A phenylalanine on one strand of the target, a bacterial DUF3427 domain-containing protein, offered its ring to hydrophobic side chains from a loop, a strand and two helices of the starting design, a 63-residue minibinder. All structures and outcomes here were computed, so any change in binding is a prediction rather than a measurement.

Target sequence: MSSDKTNCPIFVNYHKSDDISGTTKYKDGFINKFEFQWMSKSKRTLKSPDVITIRENKIRLPLFIKKSNDEGTDFYYMGDVQPIDSSFKNDKLKDDKGKDVNVVTLVFKMNVPVEDNLYNYLTEANI

Starting binder: QSFLEQFLEDFDIVEITIRIPPRRDGKPRVIHLKGDNYEEFYKKLEELLDRYESLEKFKDEIR

The two are predicted to dock like this:
Amino acid sequence: MSSDKTNCPIFVNYHKSDDISGTTKYKDGFINKFEFQWMSKSKRTLKSPDVITIRENKIRLPLFIKKSNDEGTDFYYMGDVQPIDSSFKNDKLKDDKGKDVNVVTLVFKMNVPVEDNLYNYLTEANI
Amino acid sequence: QSFLEQFLEDFDIVEITIRIPPRRDGKPRVIHLKGDNYEEFYKKLEELLDRYESLEKFKDEIR
């Protein structure tokens, strides 16, 4: 591993409480119980080292999802995921001032489909 | 620096509660993880994930 890394855990806060602020629109979300669309941190491109690490798919990618910030630090372990190589895109996100910021979007395939009750719970609007 | 380390630093996360979905009919397992700083927390998380991978394999083994 990179000396001592065997995993690249992915943490997601599913429901951002400020989406009506009109400035930032996160693109994370389940497409269905098998596929999760994911957006990188700001200031990333397809050439960013951490994006390349994910795309190479040579270490585990455990996915942890918190329903919302109202949940404190409670994350559900969703199992491991595999990146779908054809889904990687350079994309843009508006920051709080309306400026474009580079991001990468991709789709993760769930190794284990999300159980129905958990899927409904996580995707249910918090507000 | 890895994506995880950057995420933990950006959000100053040194403590989480991990909920592991049950096999079919149990309650979720709950694991609390805490470090004194993000590096210690990250090391504990890596150790947990190594153990949990083994547990997942046992869950998938039989019947």
């Amino acid at each position: 591993m990179s000396s001592d890394k065997t995993n690249c855990p992915i943490f997601v806060n599913y429901h951002k409480s400020d989406d009506i602020s009109g400035t930032t629109k996160y693109k994370d979300g389940f497409i269905n119980k098998f596929e999760f669309q994911w957006m990188s941190k700001s200031k990333r491109t397809l050439k960013s080292p951490d994006v390349i690490t994910i795309r190479e798919n040579k270490i585990r990618l455990p996915l942890f999802i918190k329903k919302s910030n109202d949940e404190g630090t409670d994350f559900y372990y969703m199992g491991d995921v595999q990146p779908i190589d054809s889904s990687f895109k350079n994309d843009k996100l508006k920051d709080d001032k309306g400026k474009d910021v580079n991001v990468v979007t991709l789709v993760f395939k769930m190794n284990v489909p999300v159980e129905d009750n958990l899927y409904n719970y996580l995707t249910e609007a918090n507000i | 620096q890895s994506f995880l380390e950057q995420f933990l630093e950006d959000f100053d996360i040194v403590e989480i509660t991990i909920r592991i979905p049950p096999r079919r009919d149990g309650k979720p397992r709950v694991i609390h993880l805490k470090g004194d700083n993000y590096e210690e927390f990250y090391k504990k998380l890596e150790e947990l994930l190594d153990r949990y991978e083994s547990l997942e394999k046992f869950k998938d083994e039989i019947r």

That ring was the target's Phe11. Nearby, the binder's first strand paired with the target's backbone from Thr73 to Tyr77, and its second helix lay against target Pro9, Pro62 and Phe64. Each round changed the binder and compared it with the running best, initially the starting design.

## Round 1: positions 17 and 49

T17V with L49Q was strongly disfavored by the calculation, and no reliable pose emerged. The binder's Thr17 had paired with the backbone of target Thr73 and Phe75, while its Leu49 had rested against target Asn7, Pro9, Pro62 and Phe64. Valine keeps the backbone groups, so a polar amide on that largely nonpolar patch is the likelier culprit, though neither change was isolated.

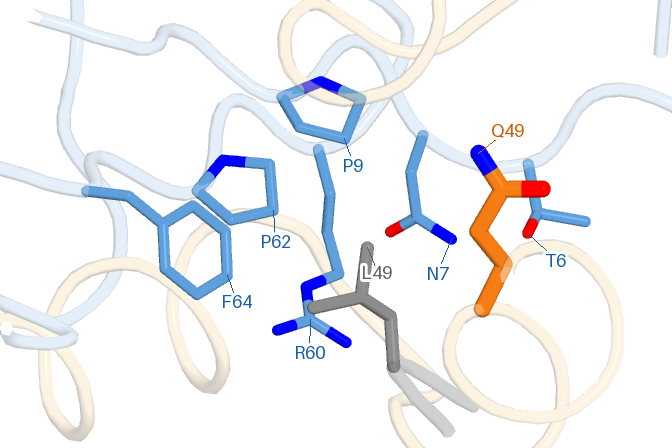
L49Q, overlaid on the earlier pose, near target Pro9, Pro62 and Phe64, with the old side chain gray, the new one orange and target residues blue. In every panel, a dashed line is a polar contact in that particular model; a bond that most other predictions lack is treated as absent in the text.

## Round 2: positions 16 and 45

The calculation strongly disfavored I16D with L45E, leaving the binder's placement uncertain. Ile16 on the binder's strand and Leu45 on its second helix had both covered target Phe11, and Ile16 also met target Thr73 and Phe75. Carboxylates are costly to strip of water and probably suited this aromatic surface poorly.

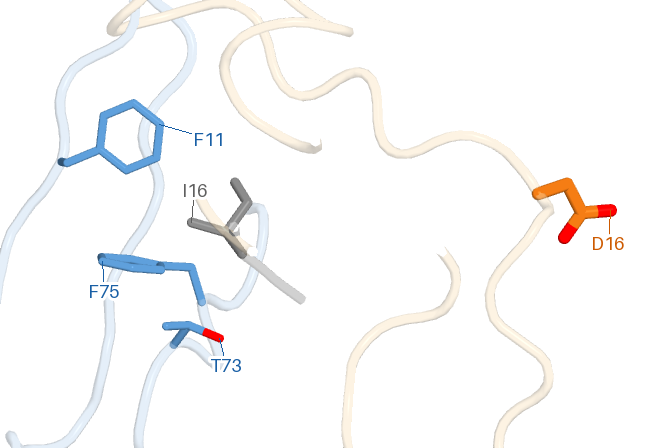
I16D, overlaid on the earlier pose, with target Phe11, Thr73 and Phe75.

## Round 3: position 46

E46Q was favored and became the running best. On the binder's second helix, Glu46 had formed a salt bridge with target Lys5; Gln46 instead hydrogen-bonded to target Asn7. A neutral amide can both donate and accept hydrogen bonds and sheds water more easily than a carboxylate, which may explain the gain. The binder's Leu4 also moved from target Pro9 to Ile10.

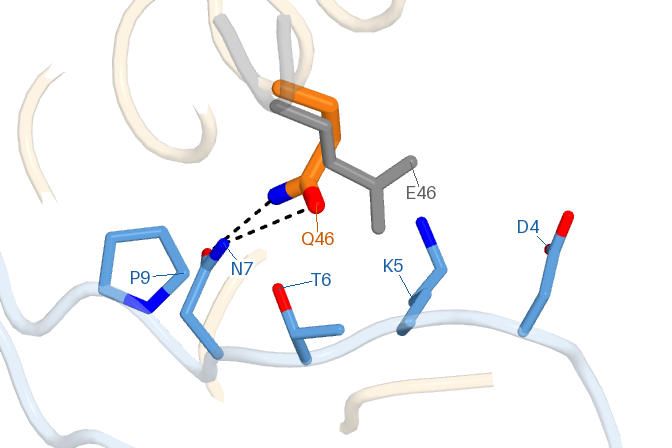
E46Q beside target Lys5, Thr6 and Asn7.

## Round 4: positions 1, 20 and 56

Together, Q1F, I20V and E56T were disfavored. The binder's terminal Phe1 only grazed target Asp50, its Val20 brushed target Tyr77 as isoleucine had, and its Thr56 reached target Asp80. The pose shifted, and links to target Lys5, Ile10 and Arg44 disappeared, losses that may have outweighed the new contacts.

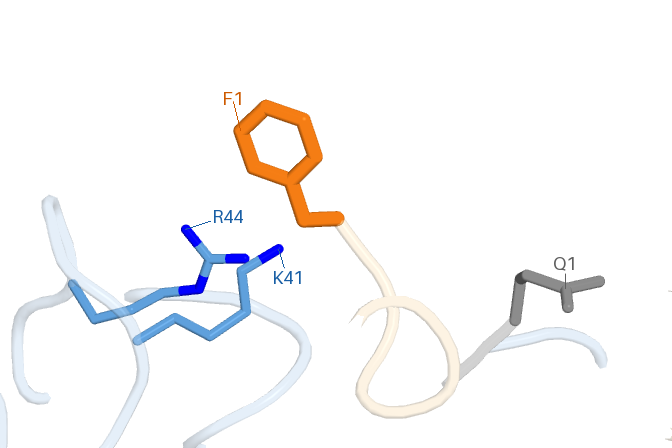
Q1F near target Lys41 and Arg44, with the old binder overlaid on the new pose.

## Round 5: positions 6, 49 and 56

Q6Y, L49Y and E56Q made a variant that the calculation disfavored. The binder's Tyr49 kept leucine's contacts and added target Tyr77, but nearby Gln46 lost its bond to target Asn7, perhaps displaced by the larger ring. Binder position 6 exchanged a hydrogen bond to target Arg44 for a backbone one to Lys41, while Gln56 scarcely reached target Val112.

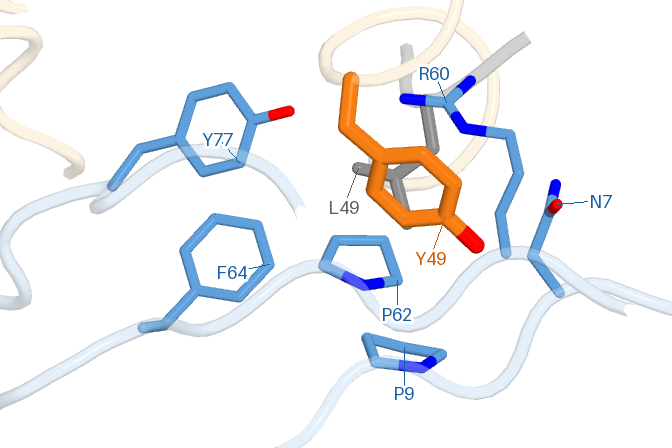
L49Y among target Pro9, Pro62, Phe64 and Tyr77.

## Round 6: positions 2, 6 and 19

The calculation was indifferent to S2T, Q6L and R19K, so the running best stood. On the binder's strand, Lys19 preserved arginine's salt bridge to target Asp74 and its backbone pairing with Phe75 and Tyr77. Binder Thr2 and Leu6 made no lasting contact, suggesting that Gln6's bond to target Arg44 was dispensable.

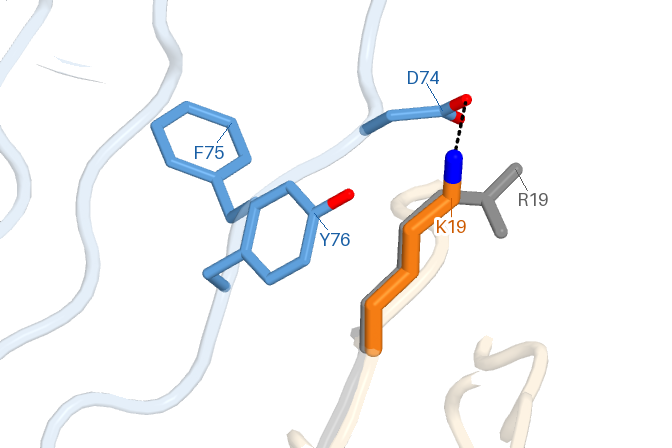
R19K with target Asp74, Phe75 and Tyr76.

## Round 7: positions 19, 49 and 50

R19E, L49Q and D50N were strongly disfavored, yielding no dependable pose. The binder's Asp50 had only skimmed target Thr6 and Asn7, so the other changes are more suspect. One put a negative charge where arginine had paired with target Asp74; the other again removed leucine from the nonpolar patch.

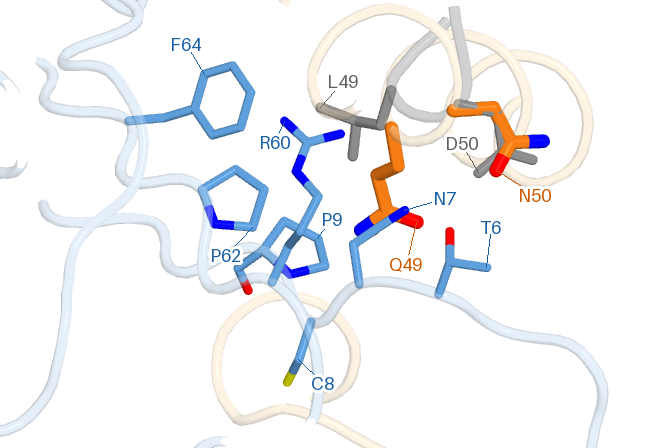
L49Q and D50N, overlaid on the earlier pose, near target Thr6, Asn7, Pro9 and Pro62.

## Round 8: positions 4, 15 and 53

Combining L4I, E15M and E53Q left the prediction about level. In the binder's opening loop, Leu4 had nestled among target Cys8, Ile10, Trp38 and Ile54; isoleucine met Ile10 and Phe11 instead. Binder Met15 kept the hydrogen bond to target Thr73, which used its backbone, and Gln53 eased away from target Arg60. New packing of binder Phe58 on target Tyr77 may have offset the losses.

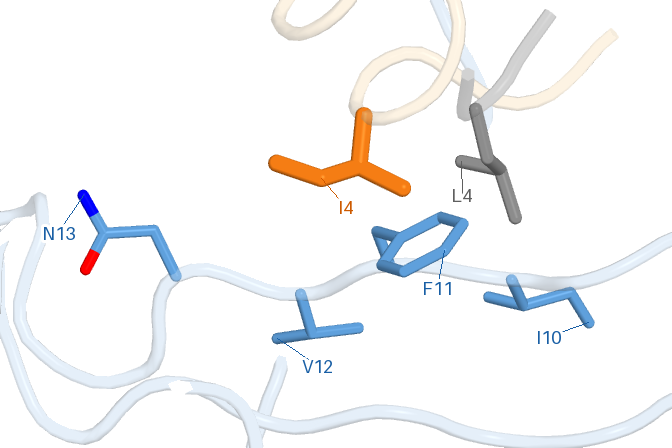
L4I near target Ile10 and Phe11, with the old binder overlaid on the new pose.

## Round 9: positions 4, 8 and 19

L4F, L8F and R19K were neither favored nor disfavored. The binder's Phe4 left leucine's partners and only brushed target Pro9, its Phe8 lost hold of target Phe11, and its Lys19 again bridged to target Asp74. The contacts do not explain why the lost packing cost so little.

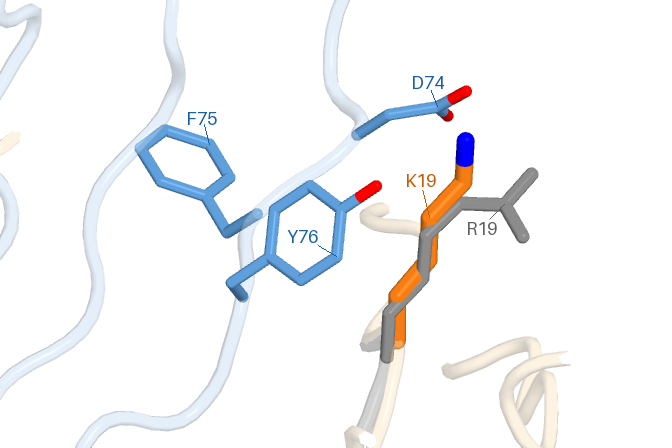
R19K alongside target Asp74, Phe75 and Tyr76.

## Round 10: positions 2, 3 and 15

The calculation disfavored S2N, F3Y and E15V. The binder's Asn2 hydrogen-bonded to the backbone of target Phe11, its Tyr3 added target Cys8, and its Val15 retained the bond to target Thr73. However, binder Leu4 and Leu8 lost target Ile10 and Phe11 respectively, so the new contacts may have come at the expense of better hydrophobic ones.

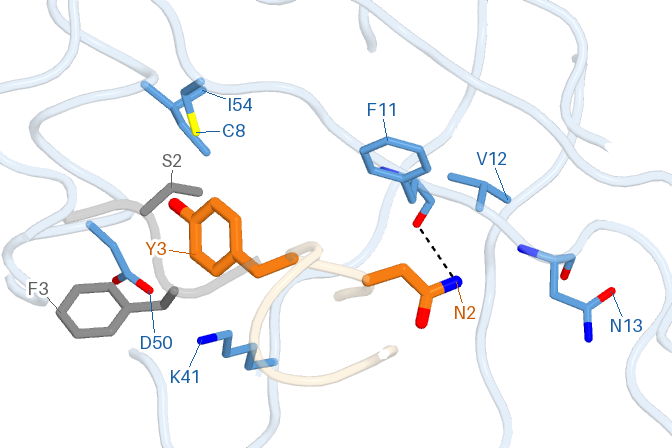
F3Y and S2N near target Cys8, Phe11 and Asp50, with the old binder overlaid on the new pose.

## Round 11: positions 4, 49 and 52

L4F, L49T and Y52D proved strongly disfavored, and the modelled pose could not be trusted. The binder's Tyr52 had only skirted target Arg60, and L4F had been tolerated in round 9. Suspicion therefore falls on binder Thr49, probably too short and polar to cover the target's prolines, although the new aspartate may have contributed.

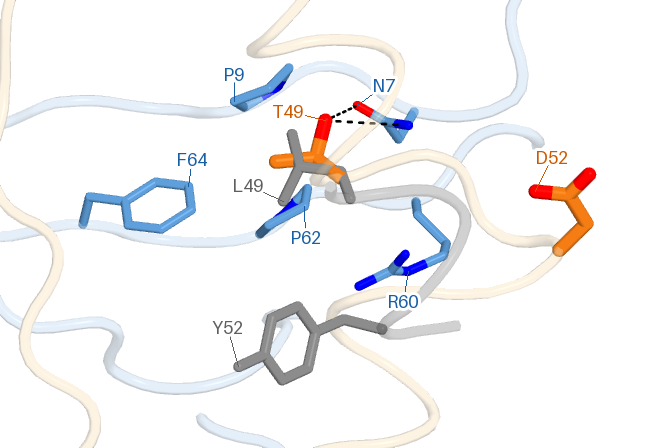
L49T and Y52D with target Pro9, Arg60, Pro62 and Phe64.

## Round 12: position 56

E56H made essentially no difference to the calculation. Neither side chain, on the binder's third helix, held steady contact with the target, so there was presumably little to gain or lose.

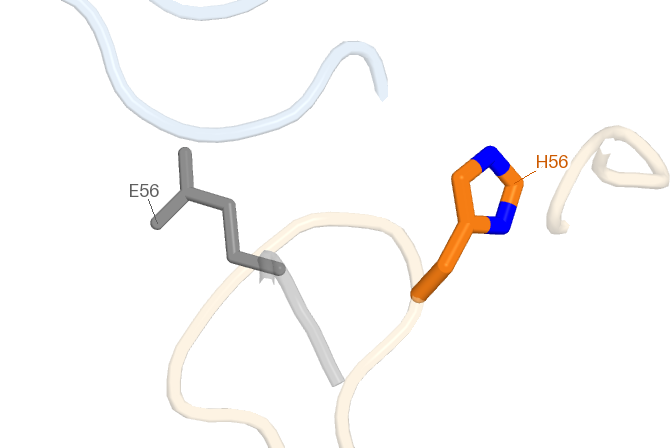
E56H, with the old binder overlaid on the new pose and no target residue near enough to draw.

## Round 13: positions 19 and 59

R19K with K59R was favored, and both entered the running best. The binder's Lys19 kept the salt bridge and strand pairing while packing on target Asp74 and Tyr76. On the third helix, binder Arg59 formed a salt bridge to target Glu115, where lysine had held no partner, and neighboring Phe58 settled on target Tyr77. Since R19K had appeared in two neutral variants, arginine's longer reach is a plausible but unproven source of the gain.

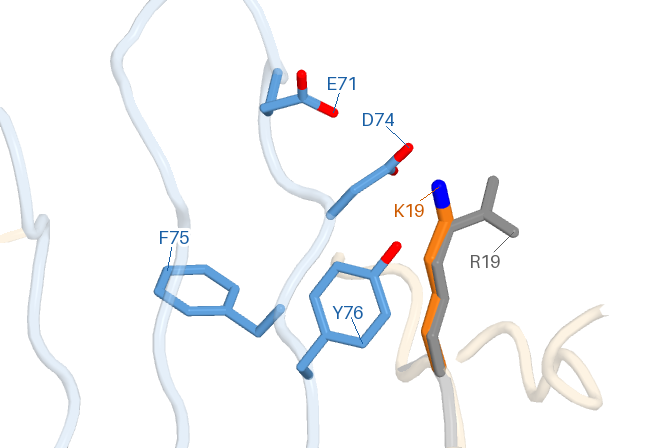
R19K next to target Asp74, Phe75 and Tyr76.

## Round 14: positions 1, 15 and 53

The calculation favored Q1S, E15D and E53K, and all three were carried forward. The binder's Ser1 stayed free, and its Asp15 maintained the backbone bond to target Thr73. Binder Lys53 gave up glutamate's backbone bond to target Arg60 and lay lightly against Arg60 and Asp80. These contacts offer no clear explanation for the improvement.

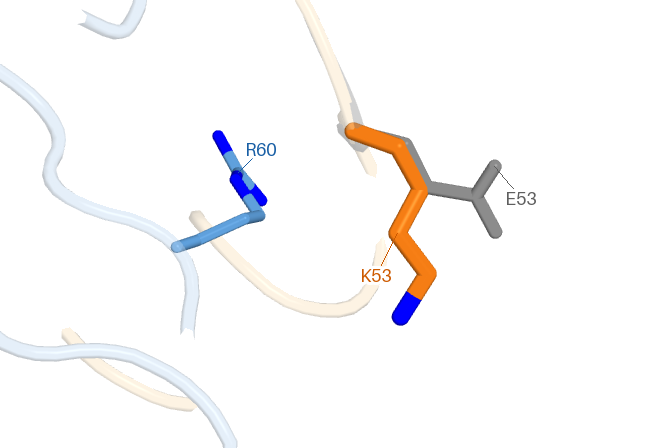
E53K beside target Arg60.

## Round 15: positions 4, 16 and 28

L4F, I16L and P28I came out disfavored. Of leucine's partners, the binder's Phe4 retained only target Cys8. Binder Leu16 kept isoleucine's contacts, and Ile28 just reached target Tyr76. In the same loop as Ile28, binder Asp25 lost its hydrogen bond to target Asn117 but also left the like-charged Glu115. Poorer packing at position 4 or a loosened loop could be responsible.

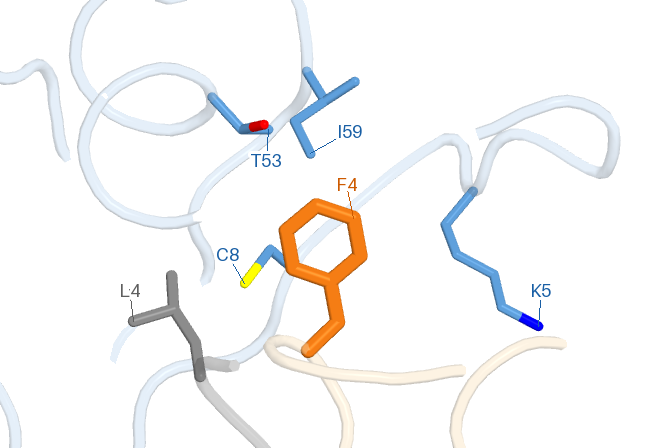
L4F near target Cys8 and Thr53, with the old binder overlaid on the new pose.

## Round 16: position 49

On its own, L49Y was strongly disfavored. The binder's Tyr49 still met target Asn7, Pro9 and Pro62 and added Phe64, but lost the backbone hydrogen bond to Arg60. Binder Asp50 and Phe58 also parted from target Thr6 and Tyr77. As in round 5, the bulky ring seemed to disturb its neighbors, a reminder that extra contact need not mean better fit.

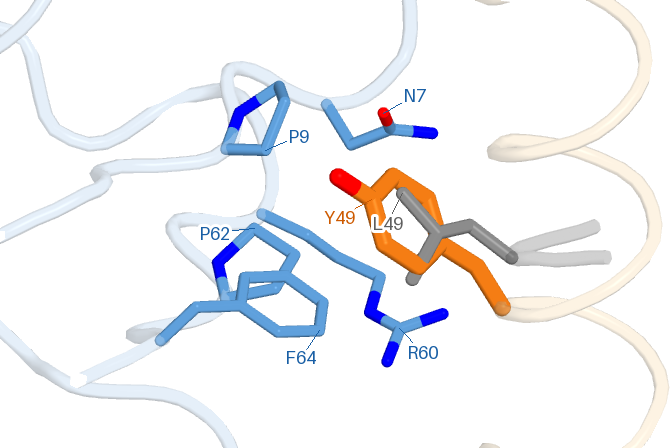
L49Y among target Pro9, Arg60, Pro62 and Phe64.

## Round 17: positions 4 and 53

The pair L4I and K53F was disfavored. The binder's Ile4 abandoned the cluster around target Trp38 and merely skimmed Phe11 and Val12. Binder Phe53 remained loosely beside target Arg60 and Asp80, charged surroundings with little apparent use for a hydrophobic ring. Either change could have been costly.

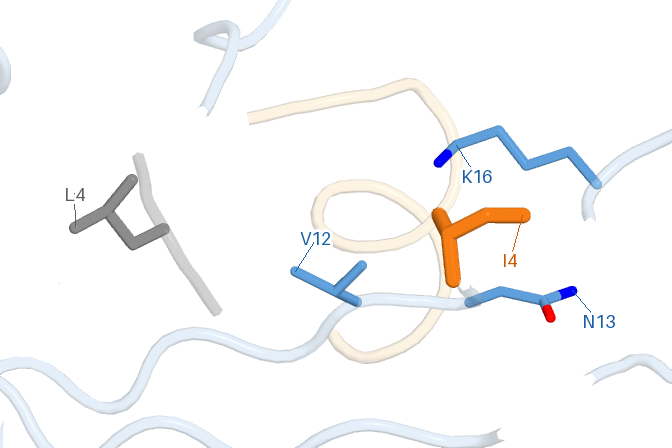
L4I near target Val12 and Asn13, with the old binder overlaid on the new pose.

## Round 18: positions 16 and 55

I16L with L55F was strongly disfavored by the calculation. The binder's Leu16 again preserved the contacts with target Phe11, Thr73 and Phe75. On the third helix, binder Leu55 had fitted against target Tyr77, Gly79 and Val112; phenylalanine lost Val112, and the pose shifted. The ring may have been too large, though I16L was never tested alone.

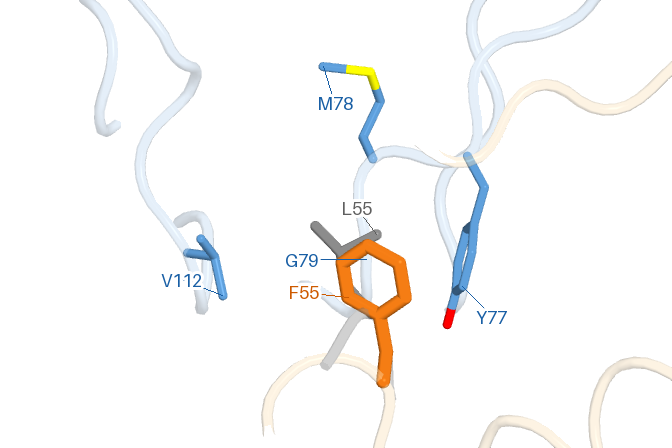
L55F with target Tyr77, Gly79 and Val112.

## What the predictions favor

The best design overall came from round 14 and carried Q1S, E15D, R19K, E46Q, E53K and K59R. The calculation strongly favored it over the start and modelled its interface confidently, although the salt bridge from binder Arg59 was no longer among its contacts.

Final binder: SSFLEQFLEDFDIVDITIKIPPRRDGKPRVIHLKGDNYEEFYKKLQELLDRYKSLEKFRDEIR

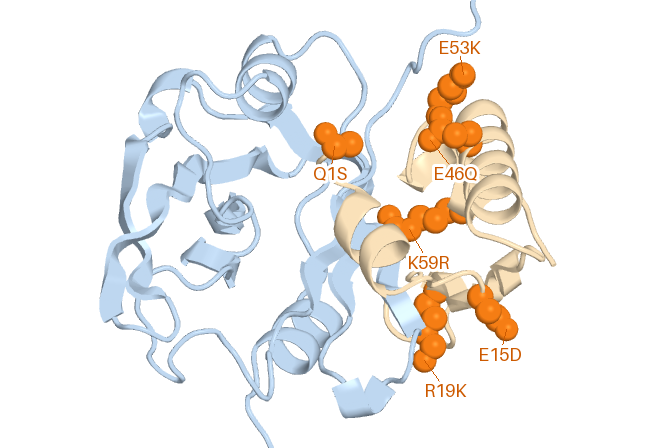
The final complex, with the target pale blue, the binder pale orange and side chains that differ from the start as orange spheres.

The predictions favor a binder strand that pairs with target Thr73 to Tyr77, with a positive side chain at position 19 facing target Asp74. They favor aliphatic packing around it: binder Leu8, Ile16 and Leu45 on target Phe11, Leu55 against target Tyr77 and Val112, and Leu49 on target Pro9 and Pro62. Leucine also filled the cluster at target Trp38 most fully from position 4, although replacements were sometimes tolerated. At the rim, a neutral amide at binder position 46 is favored over glutamate.

The changes to avoid are polar residues or tyrosine at binder position 49 and, more tentatively because they came in combinations, acids at 16, 19 or 45 and a bulky ring at 55.